Nanobody Design Against the TnpV Protein: Worked Examples

The target is the bacterial TnpV protein.

Target sequence: MSMKPMELSYQEVQGIYHPQIQISREKSYDKKPLGKYGQMAINYLKEEHINRYNYLVTEGTLLPLMHQVNEEAWERMEKLQEQMLQKEPIQDPTNTYQTYRHREMIRTRAEEIILKEIIFKER

Starting nanobody, numbered straight along the chain: QVQLQESGGGVVGPGGSLRLACAFSGRTYGILAVAWFRQTPGEERDFVAAIGMYEGPTSYGDFVEGRFTITRDNAKNTVNLQMNFLKPEDTADYYCAADVVGKGERRQYYWGQGTQVTVSS

Predicted complex (target, then binder):
């Protein structure tokens, strides 16, 4: 959602005090929605690396790290899909069903790679 | 390894309701989606409903016609299928399935053993 800076500042002053303790990047990340890959990475750590998970929670660095993981995953996804499409181009762009199935195949293959290479990692 | 266990099947009259549950356990971090299928003897399994475990969209088979609702409860590790306005044609074995990827494992579907739903007058 895009808001004018003046409107956002006005609401924060008049209606709700912004707590002073929310000046760090860590607190900013606490309010930002975590993407699906960040959420998957959290769940992986909780299930397979509980001591690492607890350490990151205790230090308050879990969410900033998981946001970085999410961004890295999407960047890799975009690059992989582009590379795979270059190697296996769409044969008939006018065939809507075949085009959809081809793009879905590429996305699924790329996703499996980034899940194993980026998401399911002890950070 | 993911384990799936269905529950909630039974016998109900036409127009009745049932709530099926699919409980999953084991390594659940890699469950990407959960779906319900149904099967009558001698037929292939029909798609009923699906829900993404990390993204929100749901989908339904055409025959559902707005009568069923799939939901997830991540705290309980379950996916539920609320079935309303049941018809005799809904009589089938209902199966849940999970699309799973894990570290060091091939992406694959895991299937439950099924739960019988019978709609009879």
């Amino acid at each position: 959602m895009s808001m004018k800076p003046m409107e956002l500042s006005y609401q924060e002053v008049q209606g709700i005090y912004h707590p002073q303790i929310q000046i760090s990047r860590e607190k900013s990340y606490d309010k930002k929605p975590l993407g699906k890959y960040g959420q998957m990475a959290i769940n992986y750590l909780k299930e397979e690396h509980i001591n690492r998970y607890n350490y990151l929670v205790t230090e308050g660095t879990l969410l900033p790290l998981m946001h970085q993981v999410n961004e890295e995953a999407w960047e890799r996804m975009e690059k992989l899909q582009e590379q795979m499409l270059q190697k296996e181009p769409i044969q008939d762009p006018t065939n809507t069903y075949q085009t959809y199935r081809h793009r879905e195949m590429i996305r699924t293959r790329a996703e499996e790679i980034i899940l194993k290479e980026i998401i399911f990692k002890e950070r | 390894q993911v384990q799936l266990q269905e529950s909630g099947g039974g016998v109900v009259g036409p127009g009745g309701s049932l709530r099926l549950a699919c409980a999953f356990s084991g390594r659940t971090y890699g469950i990407l989606a959960v779906a319900w299928f149904r099967q009558t003897p001698g037929e292939e399994r029909d798609f009923v409903a699906a829900i993404g475990m990390y993204e929100g969209p749901t989908s339904y088979g055409d025959f559902v016609e707005g009568r069923f609702t799939i939901t997830r409860d991540n705290a309980k590790n379950t996916v539920n299928l609320q079935m309303n306005f049941l018809k005799p044609e809904d009589t089938a074995d209902y199966y849940c399935a999970a699309d799973v990827v894990g570290k060091g494992e091939r992406r694959q579907y895991y299937w439950g053993q099924g739960t019988q739903v019978t709609v009879s007058s």

The structures and binding effects described here are all computational predictions; none was measured.

1. Design 1 carried Y54S/R106Q. If this pair is applied to the binder, predicted binding goes down sharply, so the starting sequence remained the parent. In the parent, the binder's Tyr54, in CDR2, lay against the target's Lys36, Gln39 and Met40 and hydrogen-bonded to Asn43. Arg106, in CDR3, made only slight contact with the target's Glu112 and Lys116. The variant gave no reliable pose, so its new contacts cannot be read. Serine is probably too small to cover the surface that tyrosine covered, though the pair was not separated.

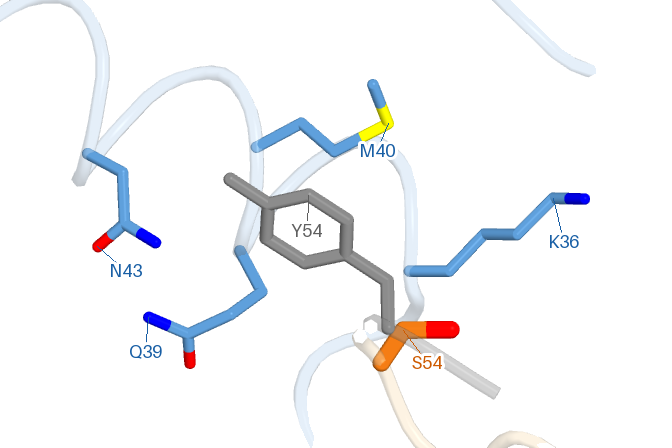
Close-up of Y54S laid onto the earlier design's pose, with the old side chain gray, the new one orange, and the target's Lys36, Gln39, Met40 and Asn43 blue. These views use one predicted model apiece and draw its polar contacts as dashes; the description keeps to bonds found in a majority of the models.

2. Design 2 carried Y29W/Y54S. Per the run, the pair appears to compromise predicted binding badly, and the parent was kept. The binder's Tyr29, in CDR1, packed among the target's Asn43, Tyr44, Glu47, Glu48 and Phe120, while its backbone hydrogen-bonded to Glu47. Tyr54 made the CDR2 contacts described above. Neither new residue could be placed with confidence. Tryptophan keeps an aromatic ring but is bulkier, which may not suit this site; the loss of Tyr54 could equally account for the drop.

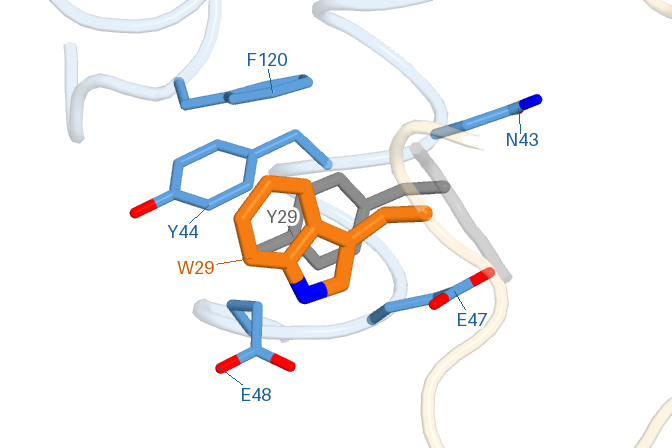
Close-up of Y29W laid onto the earlier design's pose, with the target's Asn43, Tyr44, Glu47, Glu48 and Phe120 drawn.

3. Design 3 carried V101K/R107L, both in CDR3. The interaction made by this variant was predicted to lose a great deal of strength against the parent, which stayed in place. The binder's Val101 had packed against the target's Glu112, Leu115 and Phe120. Arg107 had packed on Glu112 and hydrogen-bonded to it through its backbone. No dependable pose emerged for the variant. A plausible reason is that the pair put a charge beside apolar Leu115 and Phe120 and removed one beside acidic Glu112.

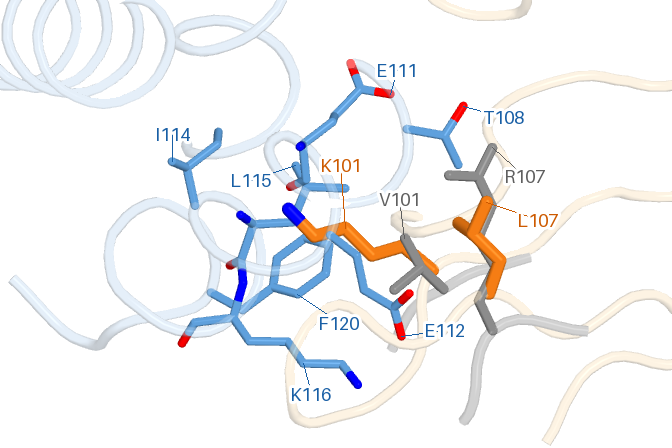
Close-up of V101K/R107L laid onto the earlier design's pose, with the target's Thr108, Glu111, Glu112, Ile114, Leu115, Lys116 and Phe120 drawn.

4. Design 4 carried Y29I/G30F, neighbors in CDR1. With the pair in place, the binder plausibly binds the target much worse, by prediction, and the parent was retained. Tyr29 had the broad contacts with the target's Asn43, Tyr44, Glu47, Glu48 and Phe120 already described; Gly30 only grazed Phe120. The model could not settle the variant's position. Isoleucine is apolar but lacks tyrosine's ring and hydroxyl, which may matter at so mixed a surface. Whether Phe30 added to the harm is unknown.

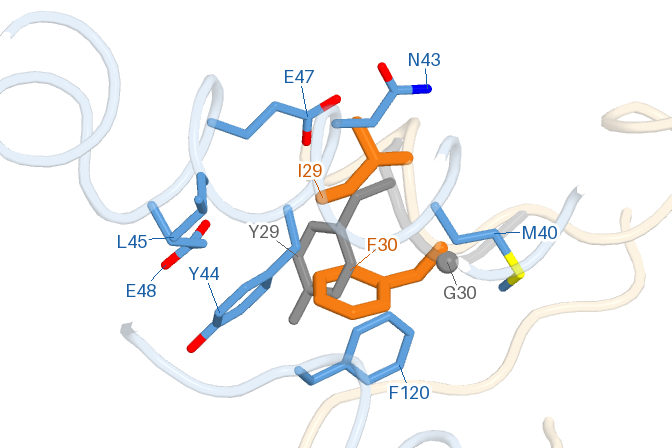
Close-up of Y29I/G30F laid onto the earlier design's pose, with the target's Met40, Asn43, Tyr44, Leu45, Glu47, Glu48 and Phe120 drawn.

5. Design 5 carried V101R/R107H. Introduce the pair and what you get is a decline in predicted binding, so the parent did not change. This time the variant could be placed, in a shifted pose. Arg101 made only light contact with the target's Thr108, Glu111, Glu112, Leu115 and Phe120, where Val101 had packed firmly on three of them. His107 merely brushed Glu112, without the parent's backbone hydrogen bond. The backbone bond from the binder's Glu105 to Lys116 also disappeared. A charged side chain probably suits the apolar part of this site less well than valine.

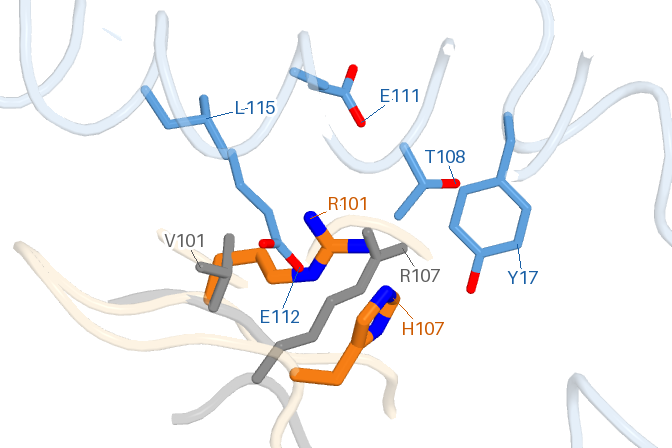
Close-up of V101R/R107H with the old binder laid onto the new pose and the target's Tyr17, Thr108, Glu111, Glu112 and Leu115 drawn.

6. Design 6 carried G56T/D99G, one substitution in CDR2 and one in CDR3. If the pair is applied, binding is expected to go down by a large margin; the parent stood. Neither Gly56 nor Asp99 had held a steady contact with the target, and the variant's pose was not reliable. The contacts therefore do not explain the result, and nothing shows which substitution mattered more.

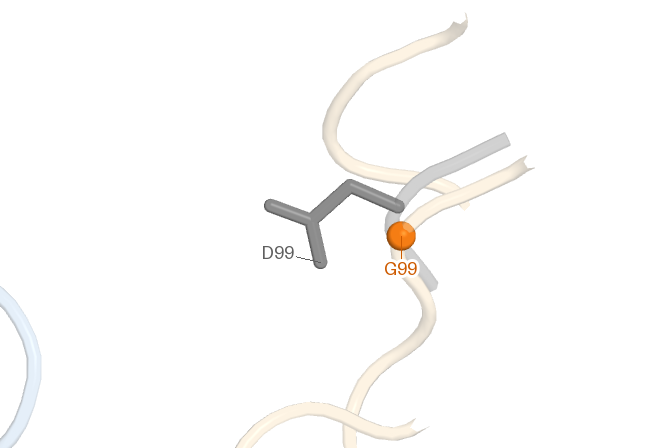
Close-up of D99G, where no target residue is close enough to be drawn.

7. Design 7 carried V101I/K103G. Per the run, the pair appears to compromise predicted binding, and the parent was kept. Ile101 still packed on the target's Glu112 and Leu115 but no longer on Phe120. Lys103 had also packed on Phe120, and Gly103 made no steady contact. The pose shifted, and Arg107 gained a salt bridge with Glu112. That gain evidently did not compensate, perhaps because glycine has no side chain with which to cover Phe120.

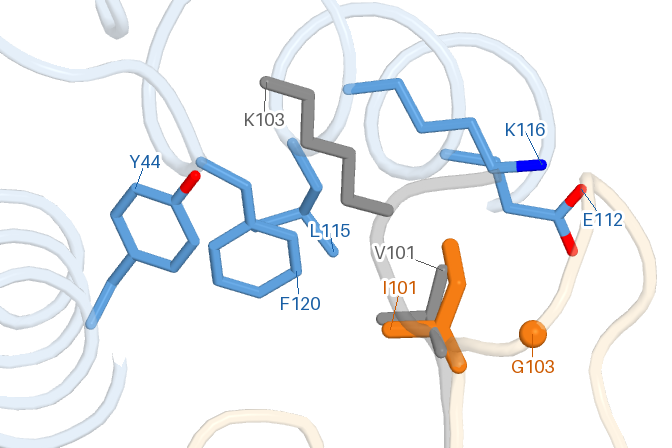
Close-up of V101I/K103G, with the target's Tyr44, Glu112, Leu115, Lys116 and Phe120 drawn.

8. Design 8 carried G26L/Y54R. The interaction made by this variant was predicted to be far weaker than the parent's, and the parent went forward unchanged. Gly26, in CDR1, had touched the target's Glu47 only lightly, whereas Tyr54 packed on Lys36, Gln39 and Met40 and hydrogen-bonded to Asn43. The variant's contacts could not be resolved. Arginine is long enough to reach across the site, but its positive charge would probably be unwelcome near the target's Lys36.

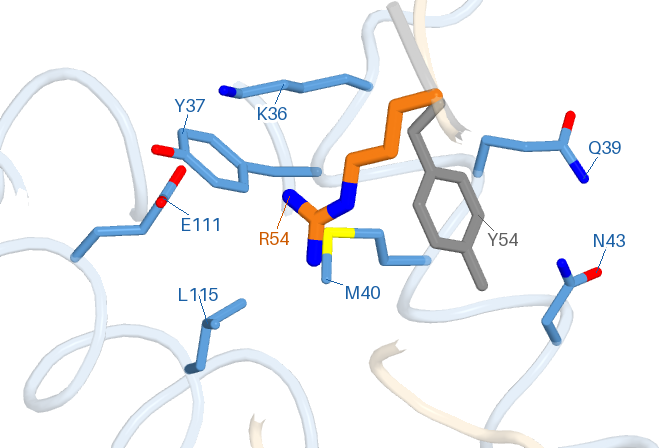
Close-up of Y54R laid onto the earlier design's pose, with the target's Lys36, Tyr37, Gln39, Met40, Asn43, Glu111 and Leu115 drawn.

9. Design 9 carried L32F/Y54K. With both in place, the binder plausibly binds the target much worse, again by prediction, and the parent remained. Leu32, in CDR1, had packed on the target's Met40 and Leu115, near the site covered by Tyr54. The model gave no trustworthy placement for either replacement. Lysine, like arginine, brings a positive charge toward Lys36 and gives up the aromatic ring. The effect of Phe32 cannot be separated from that change.

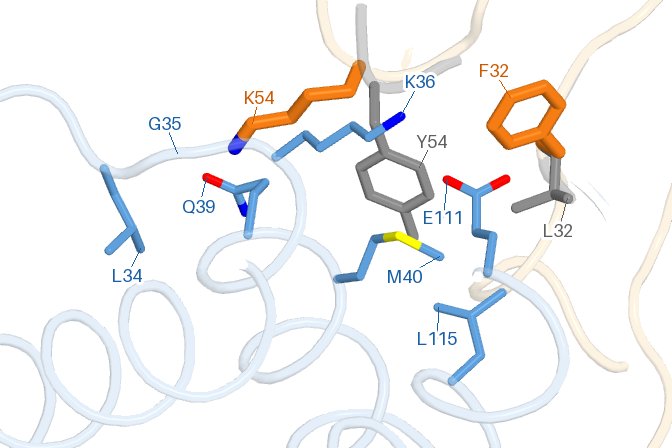
Close-up of L32F/Y54K laid onto the earlier design's pose, with the target's Leu34, Gly35, Lys36, Gln39, Met40, Glu111 and Leu115 drawn.

10. Design 10 carried V101I/G102I, adjacent in CDR3. Introduce the pair and what you get is an improvement in predicted binding; this design became the new parent. Ile101 kept the contacts with the target's Glu112, Leu115 and Phe120 and added Lys116. Ile102 made no steady contact, where Gly102 had lightly touched Lys116 and Phe120. The pose shifted, and Glu105 lost its backbone hydrogen bond to Lys116. The wider packing of Ile101 may have helped, but the two substitutions were not tested apart.

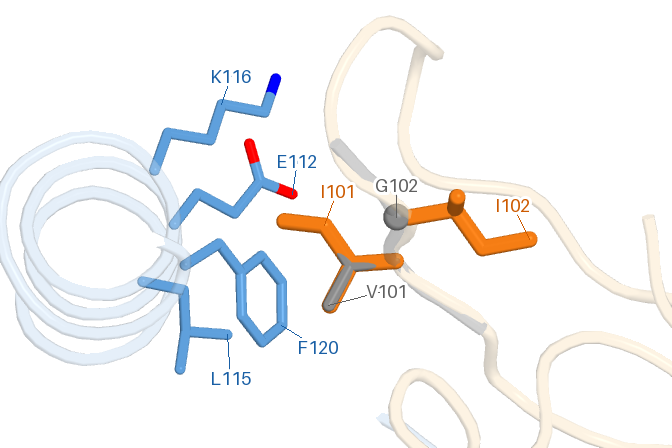
Close-up of V101I/G102I with the old binder laid onto the new pose and the target's Glu112, Leu115, Lys116 and Phe120 drawn.

11. Design 11 carried D99M/V100I. If the pair is applied to this parent, predicted binding goes down steeply, so design 10 kept its place. Asp99 and Val100 had made no steady contact. In a shifted pose, Met99 packed on the target's Tyr17, while Ile100 still touched nothing steadily. Elsewhere, the binder's Leu32 packed on Met40, Phe47 on Gly15, and Glu55 formed a salt bridge with Lys36. Ile101, however, lost Lys116 and Phe120. The new contacts may have come at the expense of the CDR3 packing.

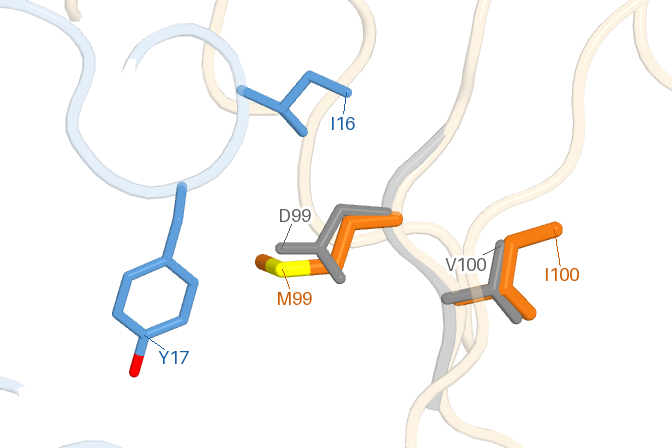
Close-up of D99M/V100I with the old binder laid onto the new pose and the target's Ile16 and Tyr17 drawn.

12. Design 12 carried I101V/Q108K, the first restoring the original valine. Per the run, the pair appears to boost predicted binding, and this design became the parent, with Ile102 retained. Val101 packed on the target's Leu115, Lys116 and Phe120, giving up Glu112. Neither Gln108 nor Lys108 made steady contact. In the shifted pose, Leu32 packed on Met40, Glu105 regained its backbone bond to Lys116, and Arg107 packed on Thr108. These gains fit the result, but do not show which substitution produced it.

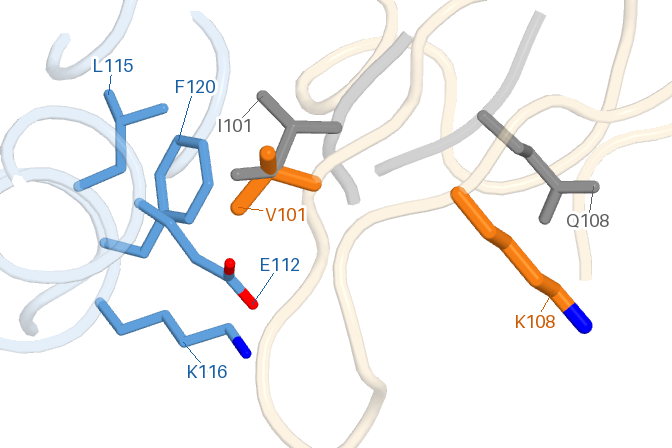
Close-up of I101V/Q108K, with the target's Glu112, Leu115, Lys116 and Phe120 drawn.

13. Design 13 carried V101I/K103L. The interaction made by this variant was predicted to lose strength against the parent, which was kept. Ile101 packed on the target's Glu112 and Lys116 but left Leu115 and Phe120. Leu103 packed on Tyr44, Lys116 and Phe120, whereas the side chain of Lys103 had hydrogen-bonded to Phe120's backbone. Leu32's packing on Met40, Glu105's bond to Lys116 and Arg107's side-chain bond to Thr108's backbone were also lost. Leucine can pack, but it cannot replace lysine's hydrogen bond, a likely part of the cost.

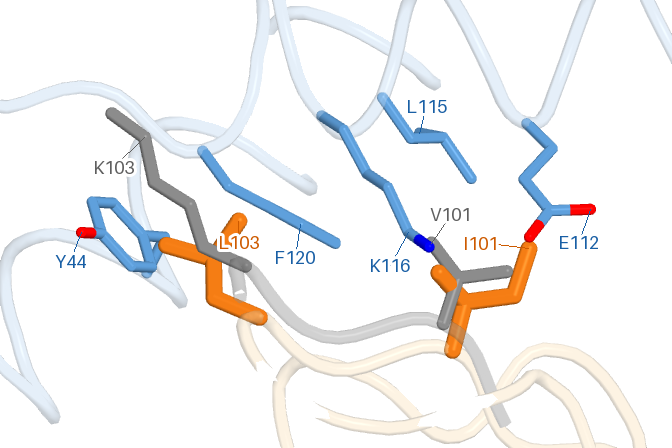
Close-up of V101I/K103L, with the target's Tyr44, Glu112, Leu115, Lys116 and Phe120 drawn.

14. Design 14 carried G30A/V101I. With the pair in place, the binder plausibly binds the target much worse, as modelled, and the parent held. Ala30 touched the target's Phe120 as lightly as Gly30 had. Ile101 packed on Glu112, Leu115 and Lys116 but lost Phe120. Tyr29 gained a hydrogen bond to Glu48, while Tyr54 lost Lys36, Lys103 lost its bond to Phe120's backbone, and Arg107 lost Thr108. The scattered losses agree with the decline, but cannot be assigned to either substitution.

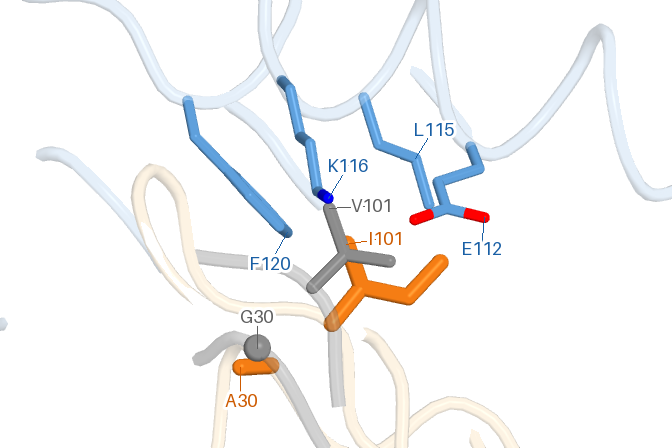
Close-up of V101I/G30A, with the target's Glu112, Leu115, Lys116 and Phe120 drawn.

15. Design 15 carried G30A/D99M. Introduce the pair and what you get is a large decline in predicted binding; the parent was not replaced. Ala30 again only skimmed the target's Phe120, and Met99 only skimmed Tyr17. Tyr29 gained a hydrogen bond to Glu48 and Arg107 a salt bridge with Glu112. Against that, Val101 lost Lys116 and Phe120, and Lys103 lost its bond to Phe120's backbone. The weakened contact around Phe120 may outweigh the polar gains.

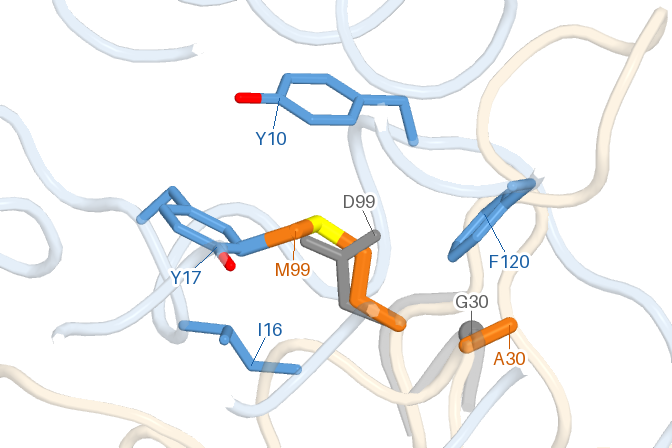
Close-up of D99M/G30A with the old binder laid onto the new pose and the target's Tyr10, Ile16, Tyr17 and Phe120 drawn.

The best design overall was design 12, which differs from the start by G102I/Q108K and is predicted to bind far better.

Final sequence: QVQLQESGGGVVGPGGSLRLACAFSGRTYGILAVAWFRQTPGEERDFVAAIGMYEGPTSYGDFVEGRFTITRDNAKNTVNLQMNFLKPEDTADYYCAADVVIKGERRKYYWGQGTQVTVSS

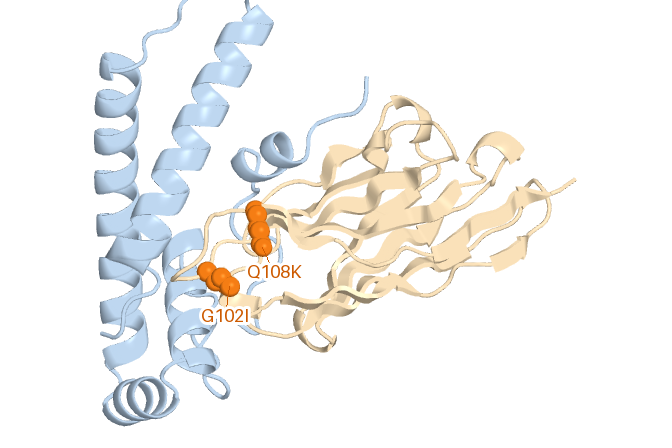
The whole final complex, with the target pale blue, the binder pale orange, and the side chains that differ from the start shown as orange spheres.

What this target wants from a binder, as far as the predictions show, is a set of well-matched loops around its helices and Phe120. In CDR1, they favor tyrosine at 29, facing Asn43, Tyr44, Glu47, Glu48 and Phe120; tryptophan and isoleucine both appeared in much weaker pairs. Leucine at 32 suits Met40 and Leu115, and Arg27 forms a salt bridge with Glu48 in the final model. In CDR2, tyrosine at 54 has the most consistent support: serine, arginine and lysine all came with large predicted losses, although always beside another substitution.

In CDR3, position 101 needs a modest apolar side chain. Lysine and arginine fared poorly there, while the choice between valine and isoleucine depended on the accompanying changes. Lysine is favored at 103, where glycine and leucine both accompanied declines. Arginine at 107 suits acidic Glu111 and Glu112, and leucine and histidine did worse in their pairs. Changes at Gly30 and Asp99 are best approached cautiously, since every design containing one was predicted to be much worse. Finally, Ile102 and Lys108 arrived in improved designs without steady target contacts of their own, so their benefit remains unexplained.